A tryptophan on one strand of a bacterial mRNA interferase offers a broad aromatic face to anything that binds there. Around it lie a proline, a leucine, an isoleucine, a valine and a methionine, along with polar side chains. The binder aimed at this site is a nanobody (VHH), and both chains are numbered sequentially, not by an antibody scheme. Every structure here is computed, and every gain or loss in binding is a prediction, never a measurement.

Target sequence: MKRGEVWWVNFDPSIGGEIQKQRPAIIVSNDASNQYLNRLQVIPLTSRVDRVYPSEAVIRINRRQSKAMADQLTTVSKKRLVNRMGKLSGSDLAKVEHAIMIQLGLMEIPQ

Starting nanobody: EVQLVESGGGLVQAGGSLRLSCVASGISLEDGGTAWYRQPPGNERDWVATIWEDLIFDADSVKGRFTVSRDNAKNTLYLQMNSLEPEDTATYYCWDGIHEIWGQGTLVTVSS

Computed backbone of the complex, before any changes:
Amino acid sequence: MKRGEVWWVNFDPSIGGEIQKQRPAIIVSNDASNQYLNRLQVIPLTSRVDRVYPSEAVIRINRRQSKAMADQLTTVSKKRLVNRMGKLSGSDLAKVEHAIMIQLGLMEIPQ
Amino acid sequence: EVQLVESGGGLVQAGGSLRLSCVASGISLEDGGTAWYRQPPGNERDWVATIWEDLIFDADSVKGRFTVSRDNAKNTLYLQMNSLEPEDTATYYCWDGIHEIWGQGTLVTVSS
Repeated sequence: MKRGEVWWVNFDPSIGGEIQKQRPAIIVSNDASNQYLNRLQVIPLTSRVDRVYPSEAVIRINRRQSKAMADQLTTVSKKRLVNRMGKLSGSDLAKVEHAIMIQLGLMEIPQ
Repeated sequence: EVQLVESGGGLVQAGGSLRLSCVASGISLEDGGTAWYRQPPGNERDWVATIWEDLIFDADSVKGRFTVSRDNAKNTLYLQMNSLEPEDTATYYCWDGIHEIWGQGTLVTVSS
């Protein structure tokens, strides 16, 4: 389980506006944390790319676009990670990192 | 009863093509992620390709040669394998993410 890997993650049960269902998510926590802790941080994907907010990153997977939702950045138990499904390119991971910084208020939103 | 049943495996010469099918019963593949994995002889099971909604993920080792698709009306996952190489010899498994179930596997043997 390493940073930039895409895993099938079970987010249920969840409440309120939290992400629901099983879906792909990107591991974004650092690899030292990923190695030593029983939990890690992930960002879920969605196929809906018709509207992209500043805290979302559009990534390209096999000619198709997907959206990483940094507003759904969450800590999950490693027990929620089911199967590895892929790995982002360095350039796509950088786009996700940028979206995280915007969501967490670490960067100004471009005009 | 929930089942995944793979078919379409066989013996093929290098450079050839095969199409694998995975028919689901008792579940719908439409709303979940579904995937192909393969287990080469004497090795661990390895990820091949996934379809989730309209998104397709594939491993670098098969990129450009294998195409995963899904026919929701037939509740079937497909793997079109082109330009087959001896290294593609493996048992191919279908997997459903929502129910976390595996098919029985179908053997593909690629001869040089």

In the starting model, the binder's CDR2 covers the target from Trp8 and Pro24 across to Ser47 and Arg64. CDR3 lies by target Trp8, Gln22 and Val82, while framework residues Tyr37 and Trp47 meet the target's Asn83 to Gly86 stretch. Every swap is made in the binder, and each variant is built on and compared with the current lead, the best design up to that point.

The first variant combines Trp52Val, Leu55Tyr and Trp95Ile. Trp52 rests on target Trp8, Arg23, Pro24, Leu45 and Thr46, Leu55 on Ser47 and Ser66, and Trp95 on Trp8, Val82 and Asn83. The set is predicted to impair binding severely. No reliable pose emerges. Valine is probably too small to cover the indole's patch, though the three swaps cannot be judged separately.

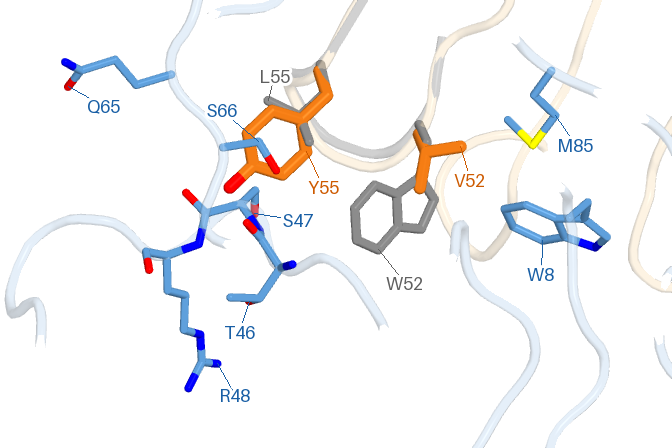
Trp52Val and Leu55Tyr laid onto the earlier pose near target Trp8, Ser47 and Ser66, with old side chains gray, new ones orange and target residues blue. Dashes in these pictures mark polar contacts in a single prediction; some don't hold up in repeat predictions, and the text doesn't count them.

Next come Gly32Asp, Asp58Leu and Gly97Leu. Gly32 grazes target Trp8, Asp58 grazes Asn62, and the backbone of Gly97 hydrogen-bonds to Trp8. The variant underperforms in silico. Its placement is uncertain, so contacts offer no explanation, although replacing two glycines could restrict the shapes the loops can take.

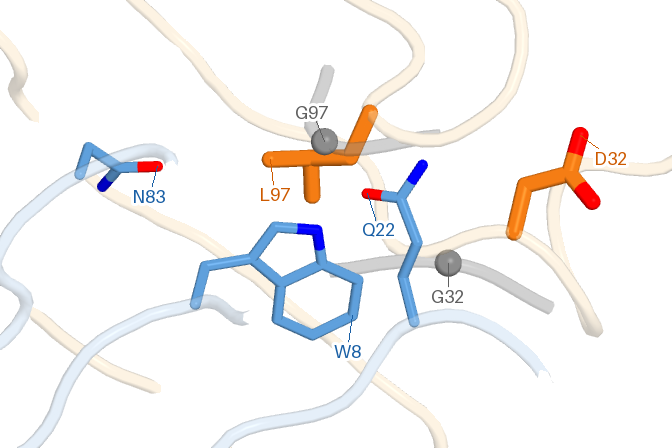
Gly97Leu and Gly32Asp with target Trp8, Gln22 and Asn83.

Thr50Tyr changes a single CDR2 residue that leans on target Met85. It is predicted to impair binding sharply, and the model finds no convincing way to dock the variant. A phenol ring may simply need more room than this spot provides.

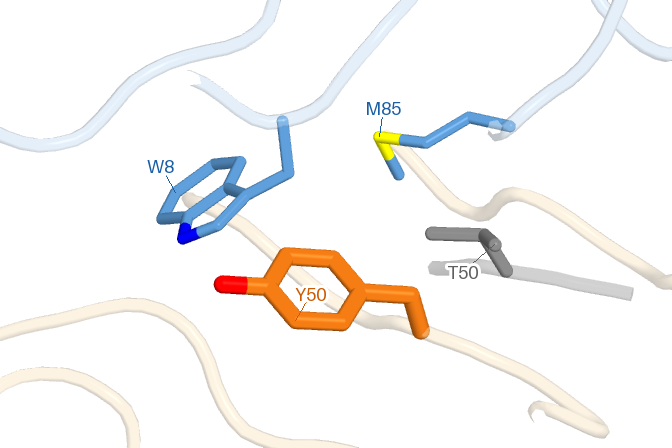
Thr50Tyr with target Trp8 and Met85.

Leu55Trp and Ile56Leu alter neighbors in CDR2, the first lying against target Ser47 and Ser66, the second only brushing Ile61 and Asn62. The pair underperforms badly in silico. There is no trustworthy complex to inspect. Crowding by an indole beside the two serines is plausible, but the swap at 56 may contribute.

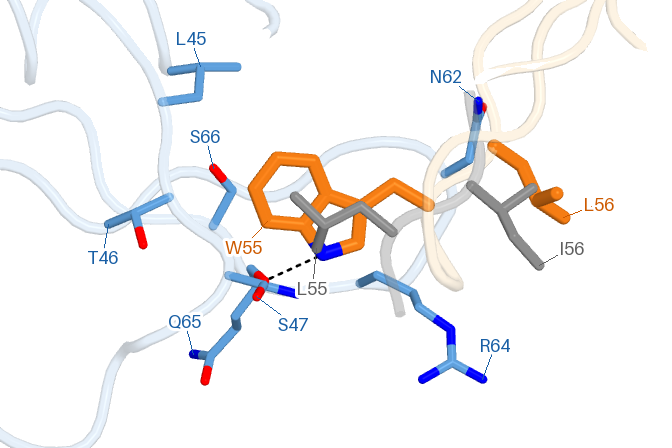
Leu55Trp and Ile56Leu with target Ser47, Asn62, Arg64 and Ser66.

Trp52Met, Glu53Thr and Glu100Lys follow. Trp52 spans the patch from target Trp8 to Thr46, Glu53 hydrogen-bonds to Ser47, and Glu100 touches Val82. Together they are predicted to impair binding greatly, with the docking left unresolved. Methionine keeps the hydrophobic character but lacks a rigid, flat face, and threonine has less reach than glutamate; either could matter, as could the charge reversal.

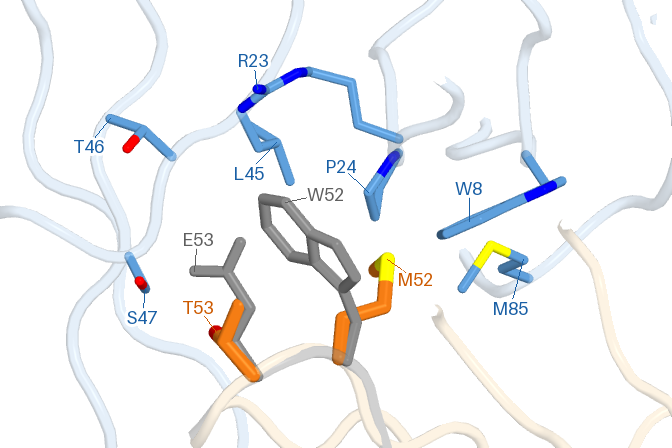
Trp52Met and Glu53Thr laid onto the earlier pose near target Trp8, Pro24, Leu45 and Ser47.

Trp95Ile is now tried alone, replacing the ring that meets target Trp8, Val82 and Asn83. It outperforms the starting design in silico and becomes the current lead. Ile95 makes no lasting contact with the target. Elsewhere, binder Trp47 gains contact with Asn83, Phe57 reaches Pro24 and the Ile56 backbone hydrogen-bonds to Asn62, while Tyr37 and Glu100 lose their hold on Asn83 and Val82. The benefit seems to come indirectly, from a resettled interface, which also suggests that the first variant suffered from its other swaps.

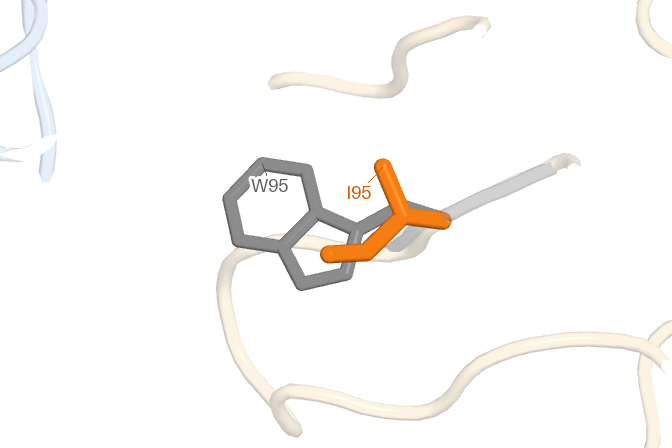
Trp95Ile with the old binder laid onto the new pose and no target residue near enough to draw.

On this lead, Glu53Arg, Asp54Asn and Gly97Thr are made together. Both acids hydrogen-bond to target Ser47, and the backbones of Asp54 and Gly97 bond to Arg64 and Gln22, respectively. The variant underperforms by a wide margin in silico and yields no dependable pose. Trading two negative charges for a positive one may be unwelcome near the target's arginines, though the swap at 97 clouds that reading.

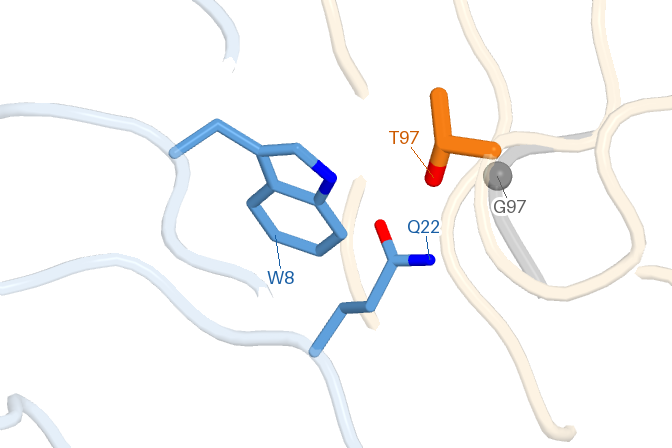
Gly97Thr laid onto the earlier pose near target Trp8 and Gln22.

The next variant carries Gly33Phe, Leu55Ile and Ile98Leu. Gly33 just reaches target Trp8, Leu55 sits on Ser47 and Ser66, and Ile98 touches Ile19. The combination is predicted to impair binding heavily. Phe33 presses against Trp8, Asn83 and Met85, Ile55 keeps both serines, and Leu98 only skims Trp8 and Gln22. Binder Trp47 loses Asn83, and Gly97 loses its bond to Gln22. The added ring may win its contacts by displacing better ones.

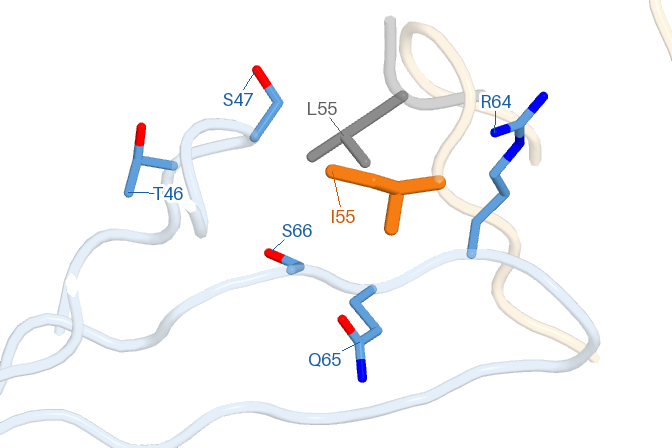
Leu55Ile with target Ser47, Arg64 and Ser66.

Trp52Thr alone replaces the indole lying across target Trp8, Arg23, Pro24, Leu45 and Thr46. It underperforms drastically in silico, and no credible complex forms in the model. Here the loss belongs to one position. Taken with the valine and methionine variants, it suggests that this patch needs a broad ring to cover it.

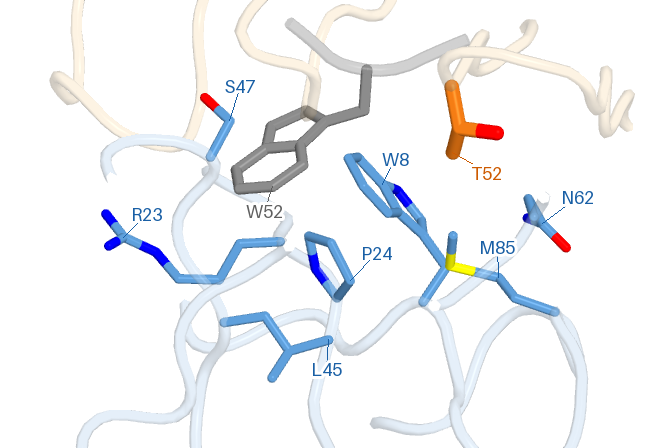
Trp52Thr with target Trp8, Arg23, Pro24 and Leu45.

Glu53Asp, Phe57Leu and Gly97Ala are each chemically modest. Glu53 hydrogen-bonds to target Ser47, Phe57 nestles among Pro24, Ile61 and Met85, and the Gly97 backbone bonds to Gln22. The trio is predicted to impair binding markedly, leaving the pose in doubt. A shorter acid might miss the serine and leucine might underfill the hydrophobic patch, but neither effect is isolated.

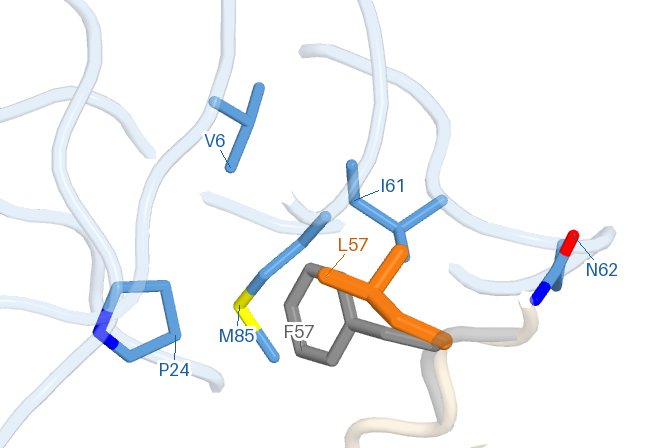
Phe57Leu laid onto the earlier pose near target Pro24, Ile61 and Met85.

Gly97Tyr puts a large side chain on a residue whose contribution is a backbone hydrogen bond to target Gln22. It is predicted to improve binding and takes over as the current lead. Tyr97 keeps that bond, lays its ring against Trp8 and Val82, and hydrogen-bonds to Asn83; binder Thr50 also gains contact with Trp8. Tyrosine appears to suit a hydrophobic surface with a polar edge. Leucine, threonine and alanine offer no such pairing of ring and hydroxyl, although each was tested only alongside other swaps.

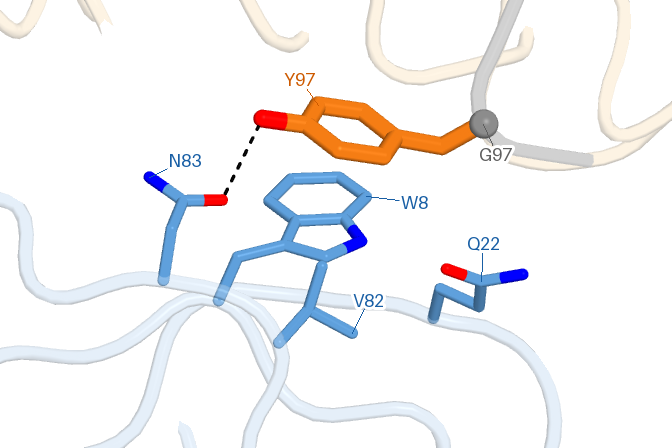
Gly97Tyr with target Trp8, Gln22, Val82 and Asn83.

Asp54Thr, Ile56Tyr and Ile98Met come next. In this lead, Asp54 only brushes target Ser47 and Arg64, Ile56 lightly meets Ile61 and Asn62, and Ile98 rests on Gln22. The variant outperforms in silico, so all three swaps are carried forward. Thr54 makes a backbone hydrogen bond to Arg64, and Tyr56 both leans on Asn62 and bonds to it through its backbone. Met98 hardly reaches Lys21 and Gln22. Firmer seating of CDR2 along this target edge is a likely reason, but no single swap can claim it.

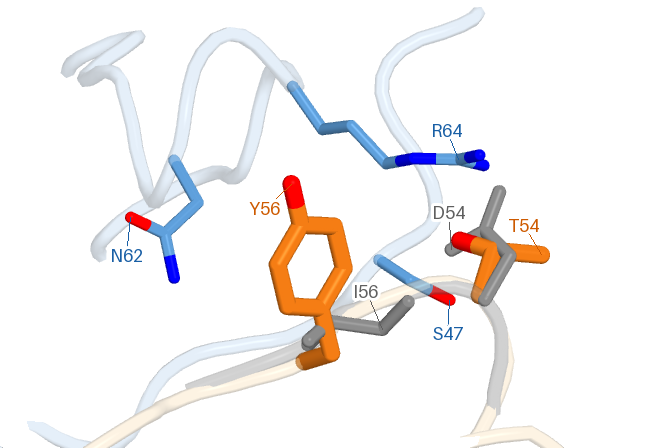
Ile56Tyr and Asp54Thr with target Ser47, Asn62 and Arg64.

Tyr56Phe, Phe57Trp and Tyr97Glu change three aromatics. Tyr56 holds target Asn62, Phe57 contacts Pro24, Ile61 and Met85, and Tyr97 engages Trp8, Gln22, Val82 and Asn83. The variant is predicted to impair binding steeply, and its position on the target cannot be pinned down. Glutamate would put a charge against the hydrophobic Trp8 and Val82, and tryptophan may overfill the space at 57.

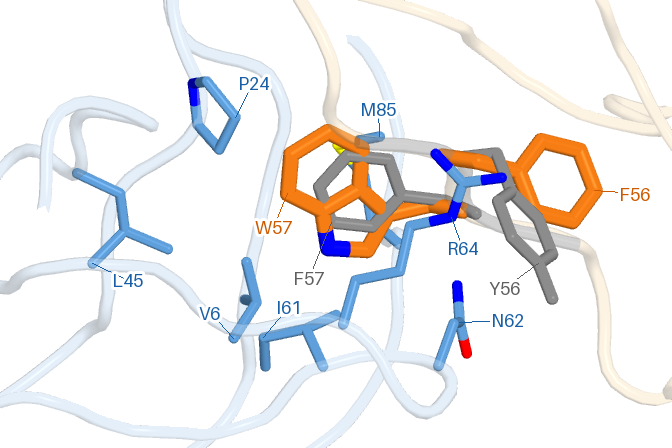
Phe57Trp and Tyr56Phe with target Pro24, Ile61, Asn62 and Met85.

Tyr56Ile and Tyr97Gly restore two starting residues, removing one ring from target Asn62 and another from Trp8 and Val82. In silico, the pair underperforms the current lead by a long way. The backbone bonds to Asn62 and Gln22 survive, but the ring contacts and the hydrogen bond to Asn83 vanish. This suggests that the side chains, taken together, supply something the backbone bonds cannot.

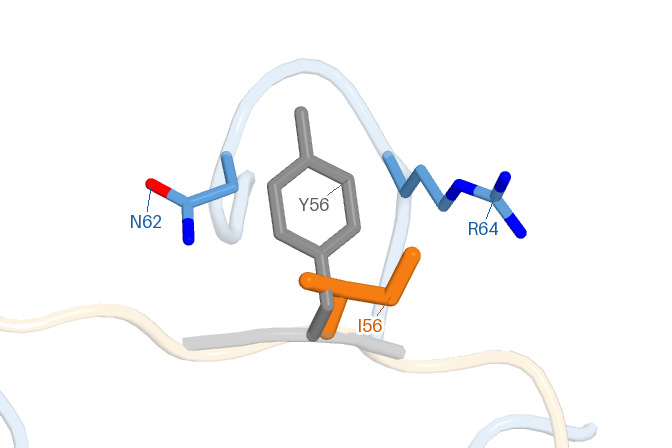
Tyr56Ile with target Asn62 and Arg64.

Phe57Ser, on its own, replaces the ring set among target Pro24, Ile61 and Met85. It is predicted to impair binding severely, and the model cannot settle on a pose. A small polar side chain presumably leaves these hydrophobic residues uncovered.

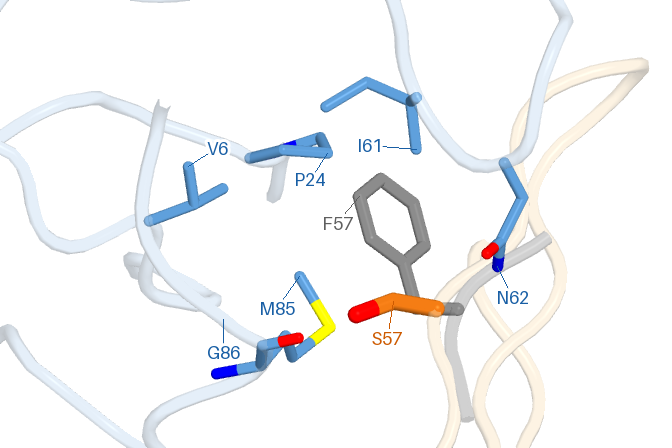
Phe57Ser laid onto the earlier pose near target Pro24, Ile61 and Met85.

Thr54Tyr, Leu55Asn and Phe57Val rework CDR2. Thr54 bonds through its backbone to target Arg64, Leu55 lies on Ser47 and Ser66, and Phe57 covers Pro24, Ile61 and Met85. The variant underperforms greatly in silico. The binder shifts: Tyr54 meets Ser47 and Arg48, Asn55 hydrogen-bonds to Arg64 and the Gln65 backbone, and Val57 keeps Ile61 and Met85 but misses Pro24. Binder Glu53 and Asp58 form salt bridges with Arg23 and Arg63, yet Thr50 leaves Met85 and Trp52 leaves Arg23 and Thr46. The new polar links apparently do not repay the lost packing.

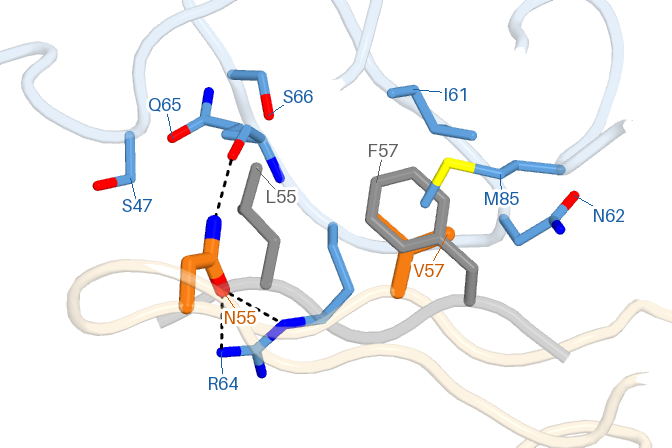
Phe57Val and Leu55Asn with target Ser47, Ile61, Arg64, Gln65 and Met85.

Ile95Trp and Met98Arg act on CDR3, where Ile95 has no persistent target contact and Met98 only grazes target Lys21 and Gln22. The pair is predicted to improve binding and becomes the current lead. The restored Trp95 still has no regular partner on the target, and Arg98 merely skims Gln22, so contacts do not explain the gain. Since removing this tryptophan helped earlier, its effect may depend on its neighbors, or the arginine may be responsible.

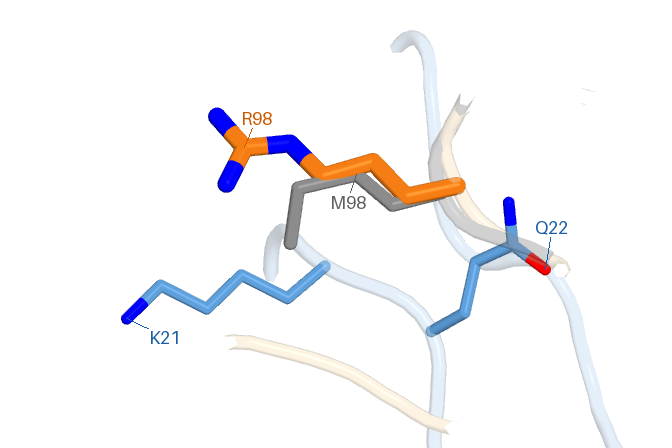
Met98Arg with target Lys21 and Gln22.

Gly33Ser adds a small side chain to a CDR1 residue in faint contact with target Trp8. It underperforms in silico. Ser33 now sits against Trp8, while binder Leu55 loses Ser66. As with phenylalanine here, a local contact appears and another is lost elsewhere, hinting that a side chain at 33 disturbs the fit.

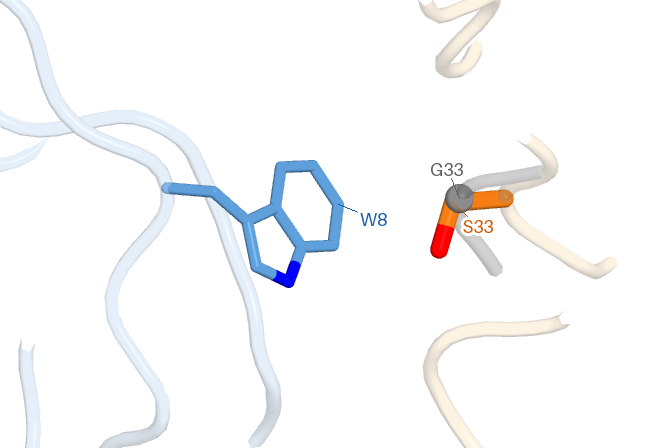
Gly33Ser with target Trp8.

The best design overall is the lead produced by Ile95Trp and Met98Arg. It differs from the start by Asp54Thr, Ile56Tyr, Gly97Tyr and Ile98Arg, with position 95 back to tryptophan. It far outperforms the starting nanobody in silico, and its interface is modelled with confidence.

Final nanobody: EVQLVESGGGLVQAGGSLRLSCVASGISLEDGGTAWYRQPPGNERDWVATIWETLYFDADSVKGRFTVSRDNAKNTLYLQMNSLEPEDTATYYCWDYRHEIWGQGTLVTVSS

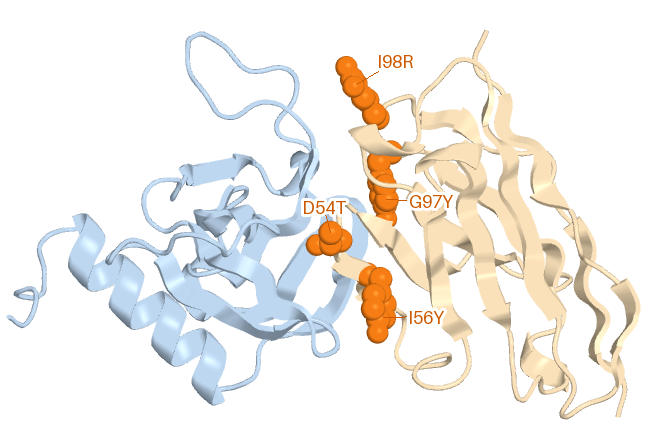
The whole final complex, target in pale blue and binder in pale orange, with side chains that differ from the start as orange spheres.

For this target, the predictions favor well-fitted aromatic rings on the hydrophobic surface. Binder position 52 wants tryptophan across target Trp8, Arg23, Pro24, Leu45 and Thr46. Position 57 wants phenylalanine among Pro24, Ile61 and Met85, and position 97 wants tyrosine, which covers Trp8 and Val82 while hydrogen-bonding to Asn83 and, by its backbone, to Gln22. Framework Trp47 and a compact Thr50 complete the cover over Met85.

At the polar edge, the favored arrangement has binder Glu53 bonding to target Ser47, Leu55 resting on Ser47 and Ser66, and Asp58 bonding to Asn62, with Thr54 and Tyr56 making backbone bonds to Arg64 and Asn62. These preferences are less certain, because the positions were only changed in groups. Positions 95 and 98 end with little direct contact and give no clear rule.

The predictions argue against shrinking the rings at 52 and 57, putting a bulky residue at 50, or adding a side chain at 33. They also discourage trading established packing for extra salt bridges or hydrogen bonds, since a new contact seems to help here only when the main rings stay seated.